# Changing an antibody Fv against a viral DUF5824 domain-containing protein

The target, a viral DUF5824 domain-containing protein or one domain of it: MAVRRKPLSAKTLATLRAKAKKSKLFNLADLKASFRRGQGAFLSAGSRPRIPMNAWAMARVNKLIKRGRSGTFDKDIIRRASKRKRK

The starting antibody Fv: VH: EVQLQQSGPGLVKPSQTLSLTCAISGDSGDDGYIGWNWIRQSPSRGLEWLGRTDFSDFRFNDYAVSVKSRITINPDTSKNQFSLQLNSVTPEDTAVYYCARVYDDPTNPSSSDALDVWGQGTMVTVSS VL: QAVVTQPASVSGSPGQSITISCTGTSSDVGNFKYVSWYQQHPGKAPKLIIYEVSKRPSGISYRFSGSKSGNTASLTISGLQAEDEANYYCSSFAGEQSFGGGTKVTVL

Modelled complex:
């Protein structure tokens, strides 16, 4: 039923860790989730023959970080991250 | 508001390397994917896409099959520019060369891989 | 070699509407999502006027519209004006970005 996913590459994980360290709002788990959604959306939206999937998915992560609480996608991730910062 | 300015020599001898540079200026407050492309135009071949690089965290390159063995596109984020090198040129490489940008929104499933900003063009003649 | 085909020329009188076709043999039939159109005046770089079949970038006149049917995309220029005299190229993907041979629009 569930498809087993490949682990994210060491380079991808290192990139996401660096972004999470600098983010005021999102942790690594948040950014990994957003990246995985980007990969899934790339595959389900049909081919973009000259755009690399992982570059596209990382651009989604960068957009989430930039928009923060004002983001219009990954709203569940935004909500849980916002709750965590309230304490 | 992004502008592309090309530079490089307009005359190249056969068997030598064609080298061009594209300088990027203006606002590119990016929240999407940006690819940097080279295209050429000649009467015999029309418009021909040559390749793409990017300034992404991964620095991907992709090249047209017709030139893949001879082409290199190098990003230079420190100078906000990218370059084209085409080795072993012949007179059939005579063309107007353009750099161009693609922007794609990673949250929009119907976004497009279109070339929305172009440089001014550089006529390159390959001749003895 | 072109994977999309355009007529060599189209002409019209000022104020009329003209249509330029772009037919692909290697594009997905019925899924012609990535068609874009470029306008090029003599001595100038191409300019994007339509992307994703029918969308206009900011600053492009409403007189330019795009559509598709099957594996044929169409660019329509309504209210034809002298400045519309140019070459028009369609572009699609079939493994690589590919351009049509171009259509010269003449305003009579």
């Amino acid at each position: 039923m569930a498809v087993r996913r490949k682990p994210l590459s060491a380079k991808t994980l290192a990139t996401l860790r660096a972004k999470a360290k600098k983010s005021k709002l999102f942790n690594l788990a948040d950014l990994k989730a957003s990246f995985r959604r980007g990969q899934g959306a790339f595959l389900s939206a049909g081919s973009r023959p000259r755009i690399p999937m992982n570059a596209w998915a990382m651009a989604r992560v960068n957009k989430l970080i930039k928009r923060g609480r004002s983001g219009t996608f990954d709203k569940d991730i935004i909500r849980r991250a916002s709750k965590r910062k309230r304490k | 508001e992004v502008q592309l300015q090309q530079s490089g020599p307009g005359l190249v001898k056969p068997s030598q390397t064609l080298s061009l540079t594209c300088a990027i200026s203006g606002d590119s407050g990016d929240d999407g994917y940006i690819g940097w492309n080279w295209i050429r135009q000649s009467p015999s071949r029309g418009l021909e896409w040559l390749g793409r690089t990017d300034f992404s965290d991964f620095r991907f390159n992709d090249y047209a099959v017709s030139v893949k063995s001879r082409i290199t596109i190098n990003p230079d984020t420190s100078k906000n520019q990218f370059s084209l090198q085409l080795n072993s040129v012949t007179p059939e490489d005579t063309a107007v060369y353009y750099c161009a940008r693609v922007y794609d929104d990673p949250t929009n499933p119907s976004s497009s891989d279109a070339l929305d900003v172009w440089g001014q063009g550089t006529m390159v003649t390959v001749s003895s | 070699q072109a994977v999309v085909t355009q007529p060599a020329s189209v002409s019209g009188s000022p104020g009329q509407s003209i249509t330029i076709s772009c037919t692909g043999t290697s594009s997905d039939v019925g899924n012609f999502k990535y068609v874009s159109w470029y306008q090029q005046h003599p001595g100038k770089a191409p300019k994007l006027i339509i992307y994703e079949v029918s969308k206009r970038p900011s600053g492009i006149s409403y007189r330019f519209s795009g559509s598709k049917s099957g594996n044929t995309a169409s660019l329509t220029i309504s209210g034809l004006q002298a400045e519309d005299e140019a070459n028009y190229y369609c572009s699609s993907f079939a493994g690589e970005q590919s351009f049509g041979g171009g259509t010269k629009v003449t305003v009579l």

Numbering is sequential along each chain. Binder residues are marked VH or VL, and unmarked residues belong to the target. All structures and effects on binding are computed estimates, presumably reasonable but never measured.

## The site

The site combines helices with a loop running through Arg48, Pro49, Arg50, Ile51 and Pro52. In the starting design, VH Tyr33, VH Phe58 and VH Phe60 surround the helical Ala55, while CDR-H3 lies by Arg48 and Trp56. Salt bridges join VH Asp31 to Arg67, VH Asp62 to Arg50 and VH Asp105 to Lys63. VL Tyr34 and VL Phe93 meet the loop.

Each step is made from, and compared with, the best design so far, called the working design.

## Step 1: VH D30N and F58W

VH Asp30, in CDR-H1, has no consistent target contact. VH Phe58, in CDR-H2, rests against Lys11, Thr12, Asn54, Ala55 and Met58. The pair ranks lower, and the variant cannot be reliably placed on the target. Tryptophan may be too bulky between these helices, though either change could be responsible.

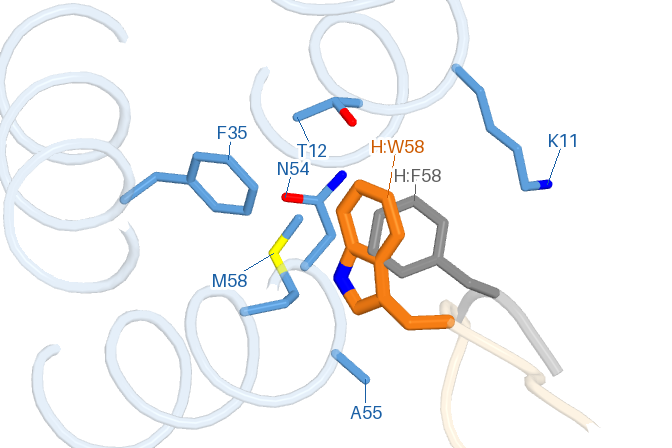
VH F58W is overlaid on the earlier pose, with the old side chain gray, the new one orange, and target Lys11, Thr12, Asn54, Ala55 and Met58 blue. Each close-up shows one of several predicted models, with close polar atoms joined by dashes; the text follows the consensus of the predictions, so the two can differ.

## Step 2: VH G29S and P106R

VH Gly29 grazes Lys66, and VH Pro106, in CDR-H3, sits against Trp56, Ala59 and Arg60. This variant is predicted to bind worse, with an uncertain pose. Arginine would bring positive charge close to Arg60, a plausible penalty that cannot be separated from the loss of glycine.

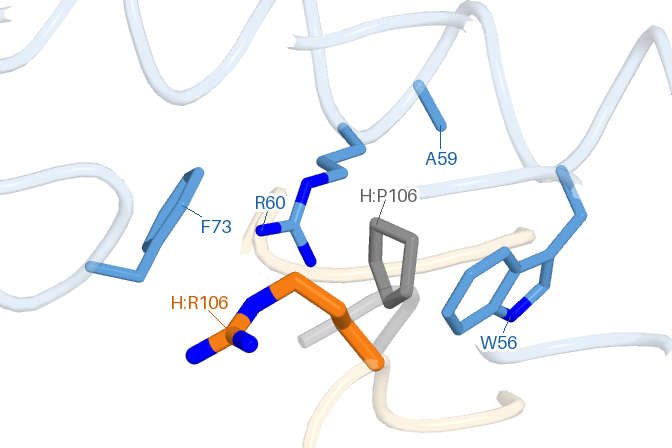
VH P106R is shown with target Trp56, Ala59, Arg60 and Phe73.

## Step 3: VH Y33F and F58L

VH Tyr33, in CDR-H1, covers Ile51, Pro52 and Ala55, while VH Phe58 lies between Thr12 and Ala55. The calculation disfavors the pair and yields no dependable complex. Both replacements are hydrophobic, but one removes a hydroxyl and the other a flat ring, and either loss may matter.

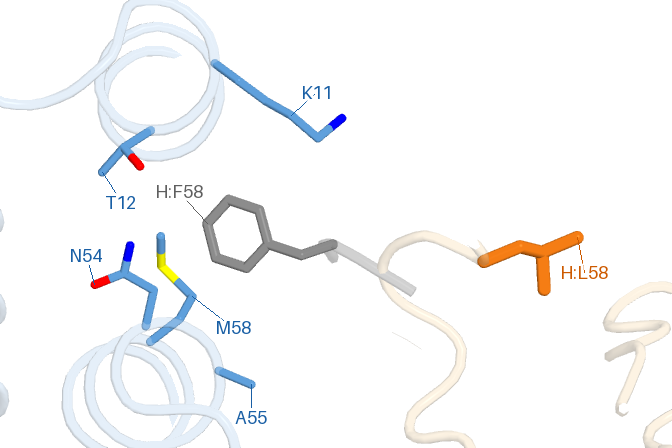
VH F58L is overlaid on the earlier pose beside target Lys11, Thr12, Asn54, Ala55 and Met58.

## Step 4: VH D30G

VH Asp30, which has no regular partner on the target, now changes alone. Glycine is predicted to weaken binding and leaves the pose unresolved. Contacts do not explain this, though added flexibility might unsettle CDR-H1.

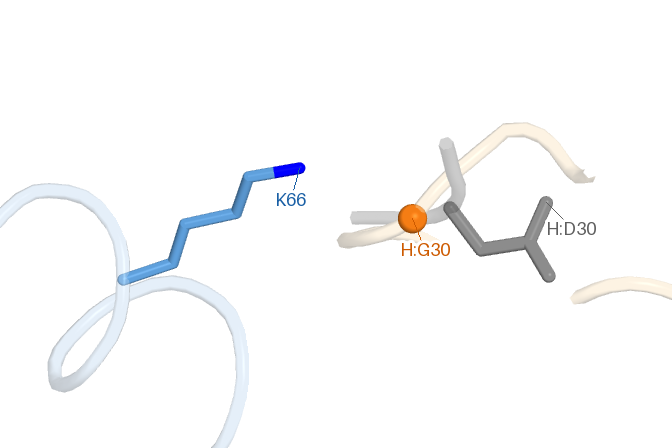
VH D30G appears near target Lys66.

## Step 5: VH Y33D

The ring of VH Tyr33 lies on Ile51, Pro52 and Ala55. With aspartate there, the design ranks lower and has no trustworthy placement. A short, charged side chain probably suits this nonpolar patch poorly, even on so basic a target.

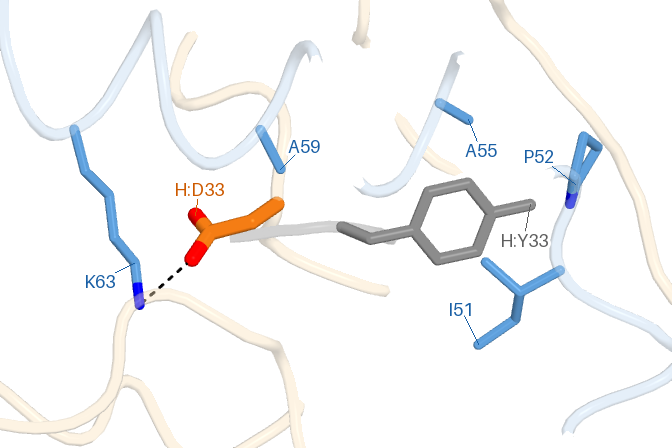
VH Y33D is shown with target Ile51, Pro52, Ala55, Ala59 and Lys63.

## Step 6: VH F60P and S111E

VH Phe60, in CDR-H2, contacts Pro52 and Ala55, and VH Ser111, in CDR-H3, brushes Arg48. The pair is disfavored by the calculation, so the starting design remains the working design. The new contacts are uncertain. Proline removes a ring's broad surface and constrains the backbone, perhaps outweighing any attraction between glutamate and Arg48.

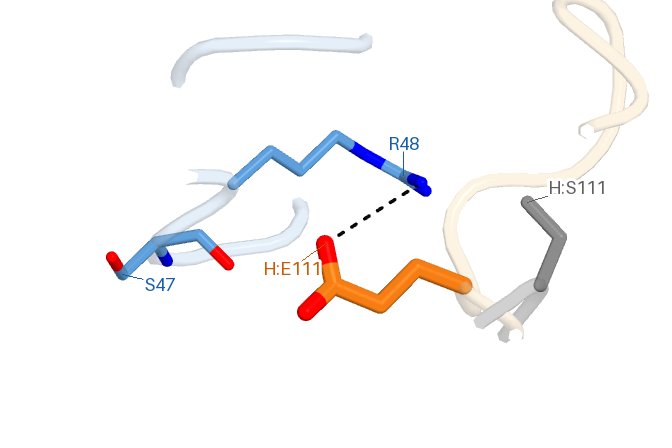
VH S111E appears beside target Ser47 and Arg48.

## Step 7: VH D104L

VH Asp104, in CDR-H3, forms a salt bridge with Arg48 and touches Ile51. The leucine variant is predicted to bind better and becomes the working design.

VH Leu104 rests on Pro49, VH Phe60 gains Arg50 and Ile51, and VH Pro106 makes a backbone hydrogen bond to Trp56. Meanwhile, VH Tyr33 loses Pro52, and VH Phe58 loses Lys11 and Thr12. Stripping water from a carboxylate in these partly nonpolar surroundings may cost more than the salt bridge returns.

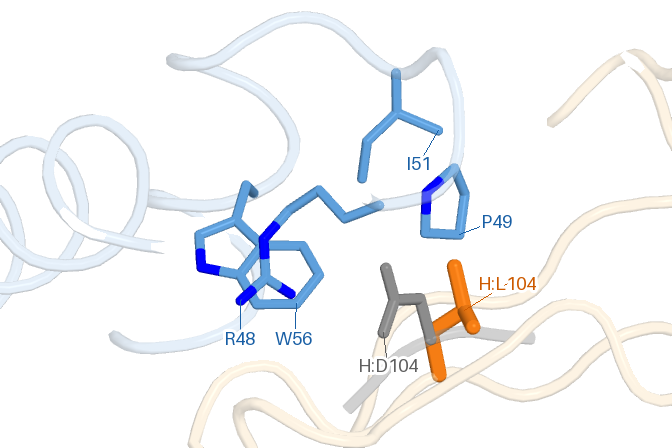
VH D104L is shown among target Arg48, Pro49, Ile51 and Trp56.

## Step 8: VH F58R

VH Phe58 now contacts Asn54, Ala55 and Met58. Arginine ranks lower and finds no lasting partner. VL Glu96 gains a salt bridge to Arg50, but VH loses contacts with Pro49 and Ile51. The lost ring packing is a likely cause, perhaps along with repulsion from Lys11.

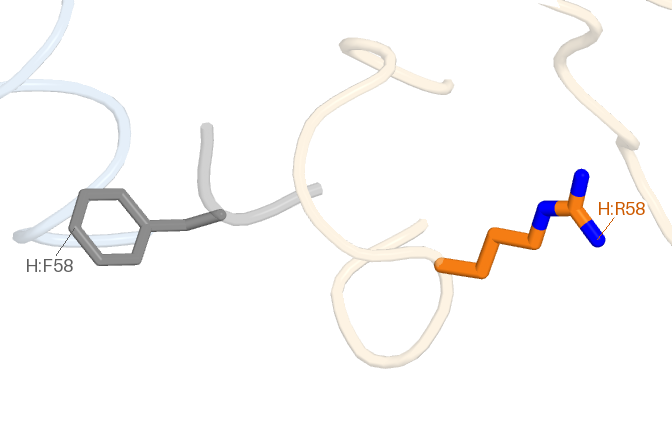
VH F58R is shown with the old binder overlaid on the new pose and no target residue close enough to draw.

## Step 9: VH F58V and F60P

VH Phe58 lies on the helix around Ala55, and VH Phe60 spans Arg50, Ile51 and Pro52. Replacing both is predicted to weaken binding greatly, and no reliable pose emerges. CDR-H2 probably loses much of its packing surface, and proline may also distort it.

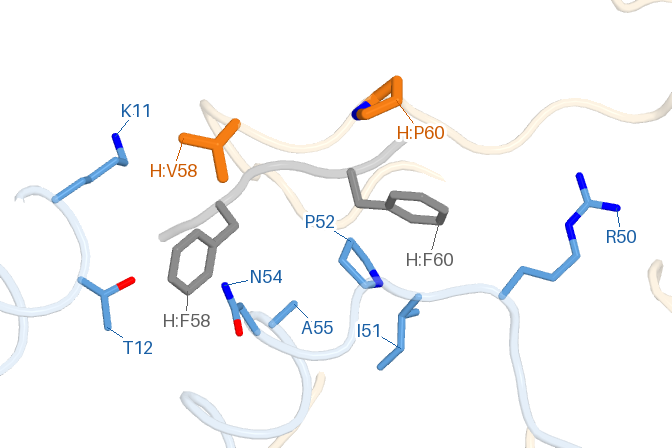
VH F58V and F60P are overlaid on the earlier pose near target Arg50, Ile51, Pro52, Asn54 and Ala55.

## Step 10: VH N108Y

VH Asn108, in CDR-H3, only skims Arg48 and Trp56. Tyrosine ranks about the same and is not kept. It makes a backbone hydrogen bond to Arg48, while other contacts come and go. That bond needs no ring, which may be why the larger side chain adds little.

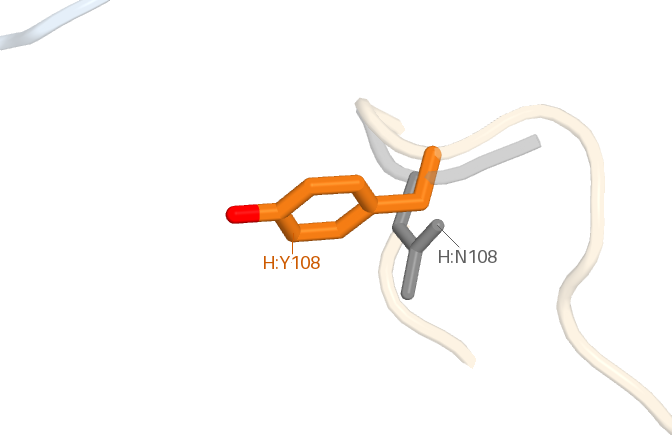
VH N108Y is shown with no target residue near enough to draw.

## Step 11: VH R52I and D57L

In CDR-H2, VH Arg52 lightly contacts Pro49, Arg50 and Ile51, as VH Asp57 does Lys11, Thr15, Lys19 and Met58. Predicted binding is essentially unchanged, and neither change is kept.

VH Ile52 leans on Arg50. VH Leu57 lies against Lys11 and Thr15, with a backbone hydrogen bond to Lys11, and VH Asp113 gains a salt bridge to Arg50. These gains may only offset what the charged side chains supplied.

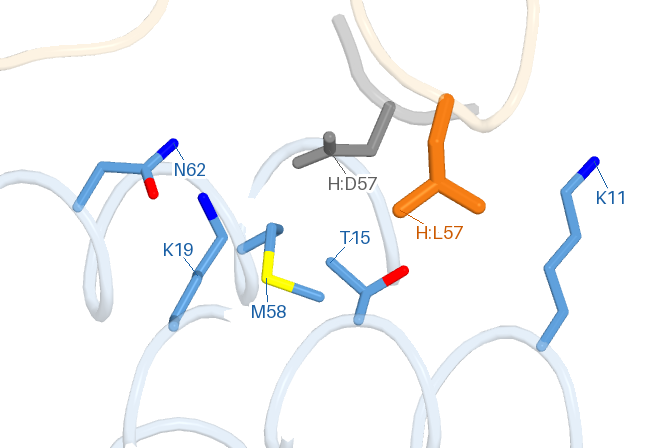
VH D57L appears with target Lys11, Thr15, Lys19 and Met58.

## Step 12: VH D57T

VH Asp57, loosely touching the helix around Thr15, changes alone. The variant ranks about level, so the working design stays. VH Thr57 also makes the backbone hydrogen bond to Lys11, suggesting that this bond alone brings little advantage.

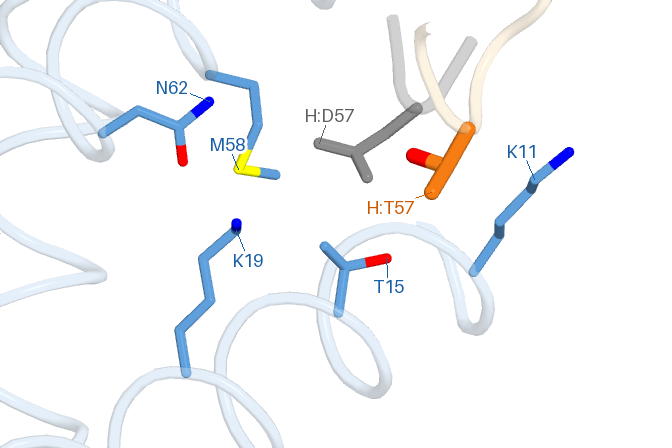
VH D57T is shown beside target Lys11, Thr15, Lys19 and Met58.

## Step 13: VH D57I and F58Y

VH Asp57 has glancing contacts around Lys11 and Thr15, and VH Phe58 covers Asn54, Ala55 and Met58. The calculation favors the pair, and both changes join the working design.

VH Ile57 nestles against Lys11 and Thr15 and makes the backbone bond to Lys11. VH Tyr58 keeps Asn54 and Ala55 and hydrogen bonds to Thr12. Elsewhere, VH Leu104 gains Ile51, and VH Asp31 loses a salt bridge to Lys63. The hydroxyl and the branched side chain may together secure the helix bearing Thr12, but neither contribution is isolated.

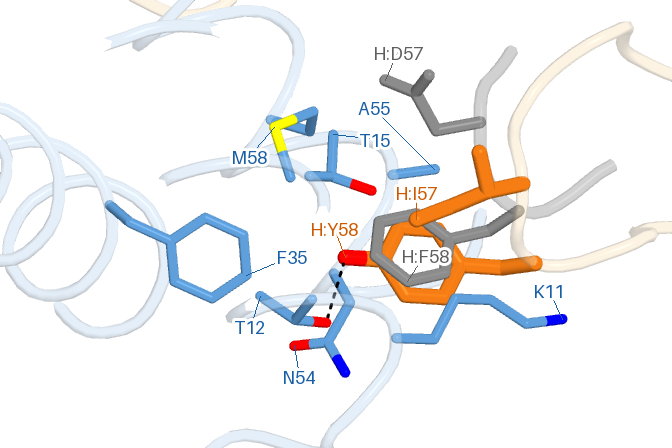
VH D57I and F58Y are shown with target Lys11, Thr12, Thr15, Asn54 and Ala55.

## Step 14: VH I57Y and Y58F

VH Ile57 holds Lys11 and Thr15, while VH Tyr58 bonds to Thr12 and lies on Asn54 and Ala55. The variant ranks far lower and is dropped. VH Tyr57 touches only Lys11, without the backbone bond, and VH Phe58 keeps its packing but cannot bond to Thr12. Since phenylalanine serves in earlier working designs, a poor fit of VH Tyr57 may add to the cost of the missing hydroxyl.

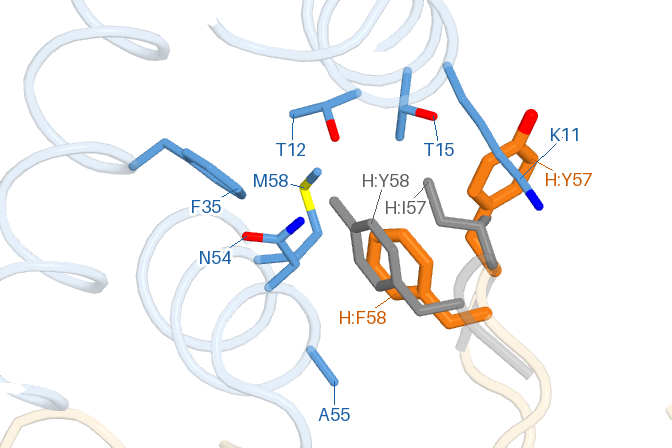
VH I57Y and Y58F appear with target Lys11, Thr12, Thr15, Asn54 and Ala55.

## Step 15: VH P109L and D113A

In CDR-H3, VH Pro109 makes a backbone hydrogen bond to Arg48, and VH Asp113 just reaches Pro49. The pair is predicted to strengthen binding and is carried forward.

VH Leu109 settles among Phe42, Ala45, Arg48, Pro49 and Trp56, whereas VH Ala113 has no persistent contact. VH Tyr33 gains Trp56 and VH Gly29 gains a backbone bond to Lys66, while VH Pro106 loses its bond to Trp56. Filling a largely hydrophobic hollow is the likely benefit, though removing the aspartate may also help.

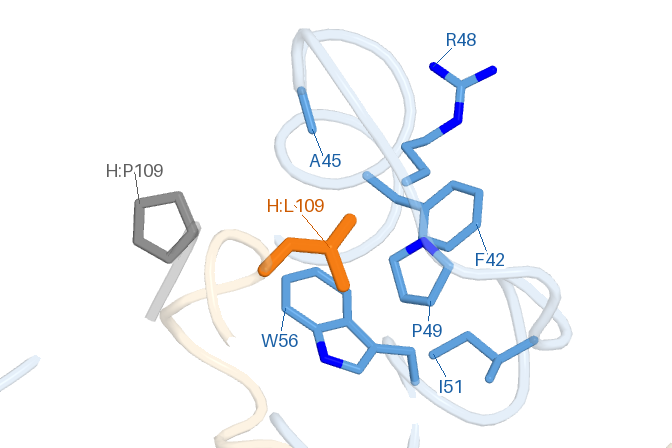
VH P109L is shown among target Phe42, Ala45, Arg48, Pro49 and Trp56.

## The final design

The best design carries VH D57I, F58Y, D104L, P109L and D113A. It ranks far higher than the start, and its interface is predicted with confidence.

Its sequence: VH: EVQLQQSGPGLVKPSQTLSLTCAISGDSGDDGYIGWNWIRQSPSRGLEWLGRTDFSIYRFNDYAVSVKSRITINPDTSKNQFSLQLNSVTPEDTAVYYCARVYLDPTNLSSSAALDVWGQGTMVTVSS VL: QAVVTQPASVSGSPGQSITISCTGTSSDVGNFKYVSWYQQHPGKAPKLIIYEVSKRPSGISYRFSGSKSGNTASLTISGLQAEDEANYYCSSFAGEQSFGGGTKVTVL

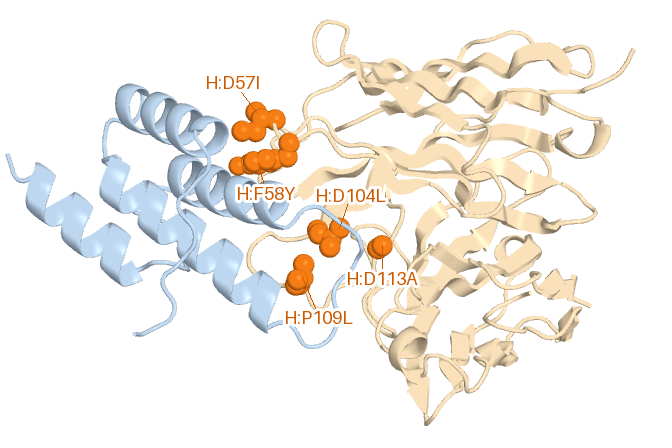
The final complex shows the target in pale blue, the binder in pale orange and the changed side chains as orange spheres.

## What this target wants

Although the target is very basic, the predictions favor hydrophobic side chains at its loop and neighboring helices. The clearest case is VH Leu104, against Pro49 and Ile51. Paired changes also support VH Leu109 by Phe42 and Trp56, branched VH Ile57 against Lys11 and Thr15, and VH Tyr58, with a ring for Ala55 and a hydroxyl for Thr12.

The favored designs keep aromatic VH Tyr33 and VH Phe60 on the loop. Acidic VH Asp31, VH Asp62 and VH Asp105 pair with Arg67, Arg50 and Lys63, while VL Tyr34 and VL Phe93 add loop contacts, though these acids and the VL residues are never varied.

The predictions argue against aspartate at VH 33, arginine at VH 58 and glycine at VH 30. Less certainly, because the changes come in pairs, they disfavor tryptophan or aliphatic residues at VH 58, tyrosine at VH 57, proline at VH 60 and arginine at VH 106.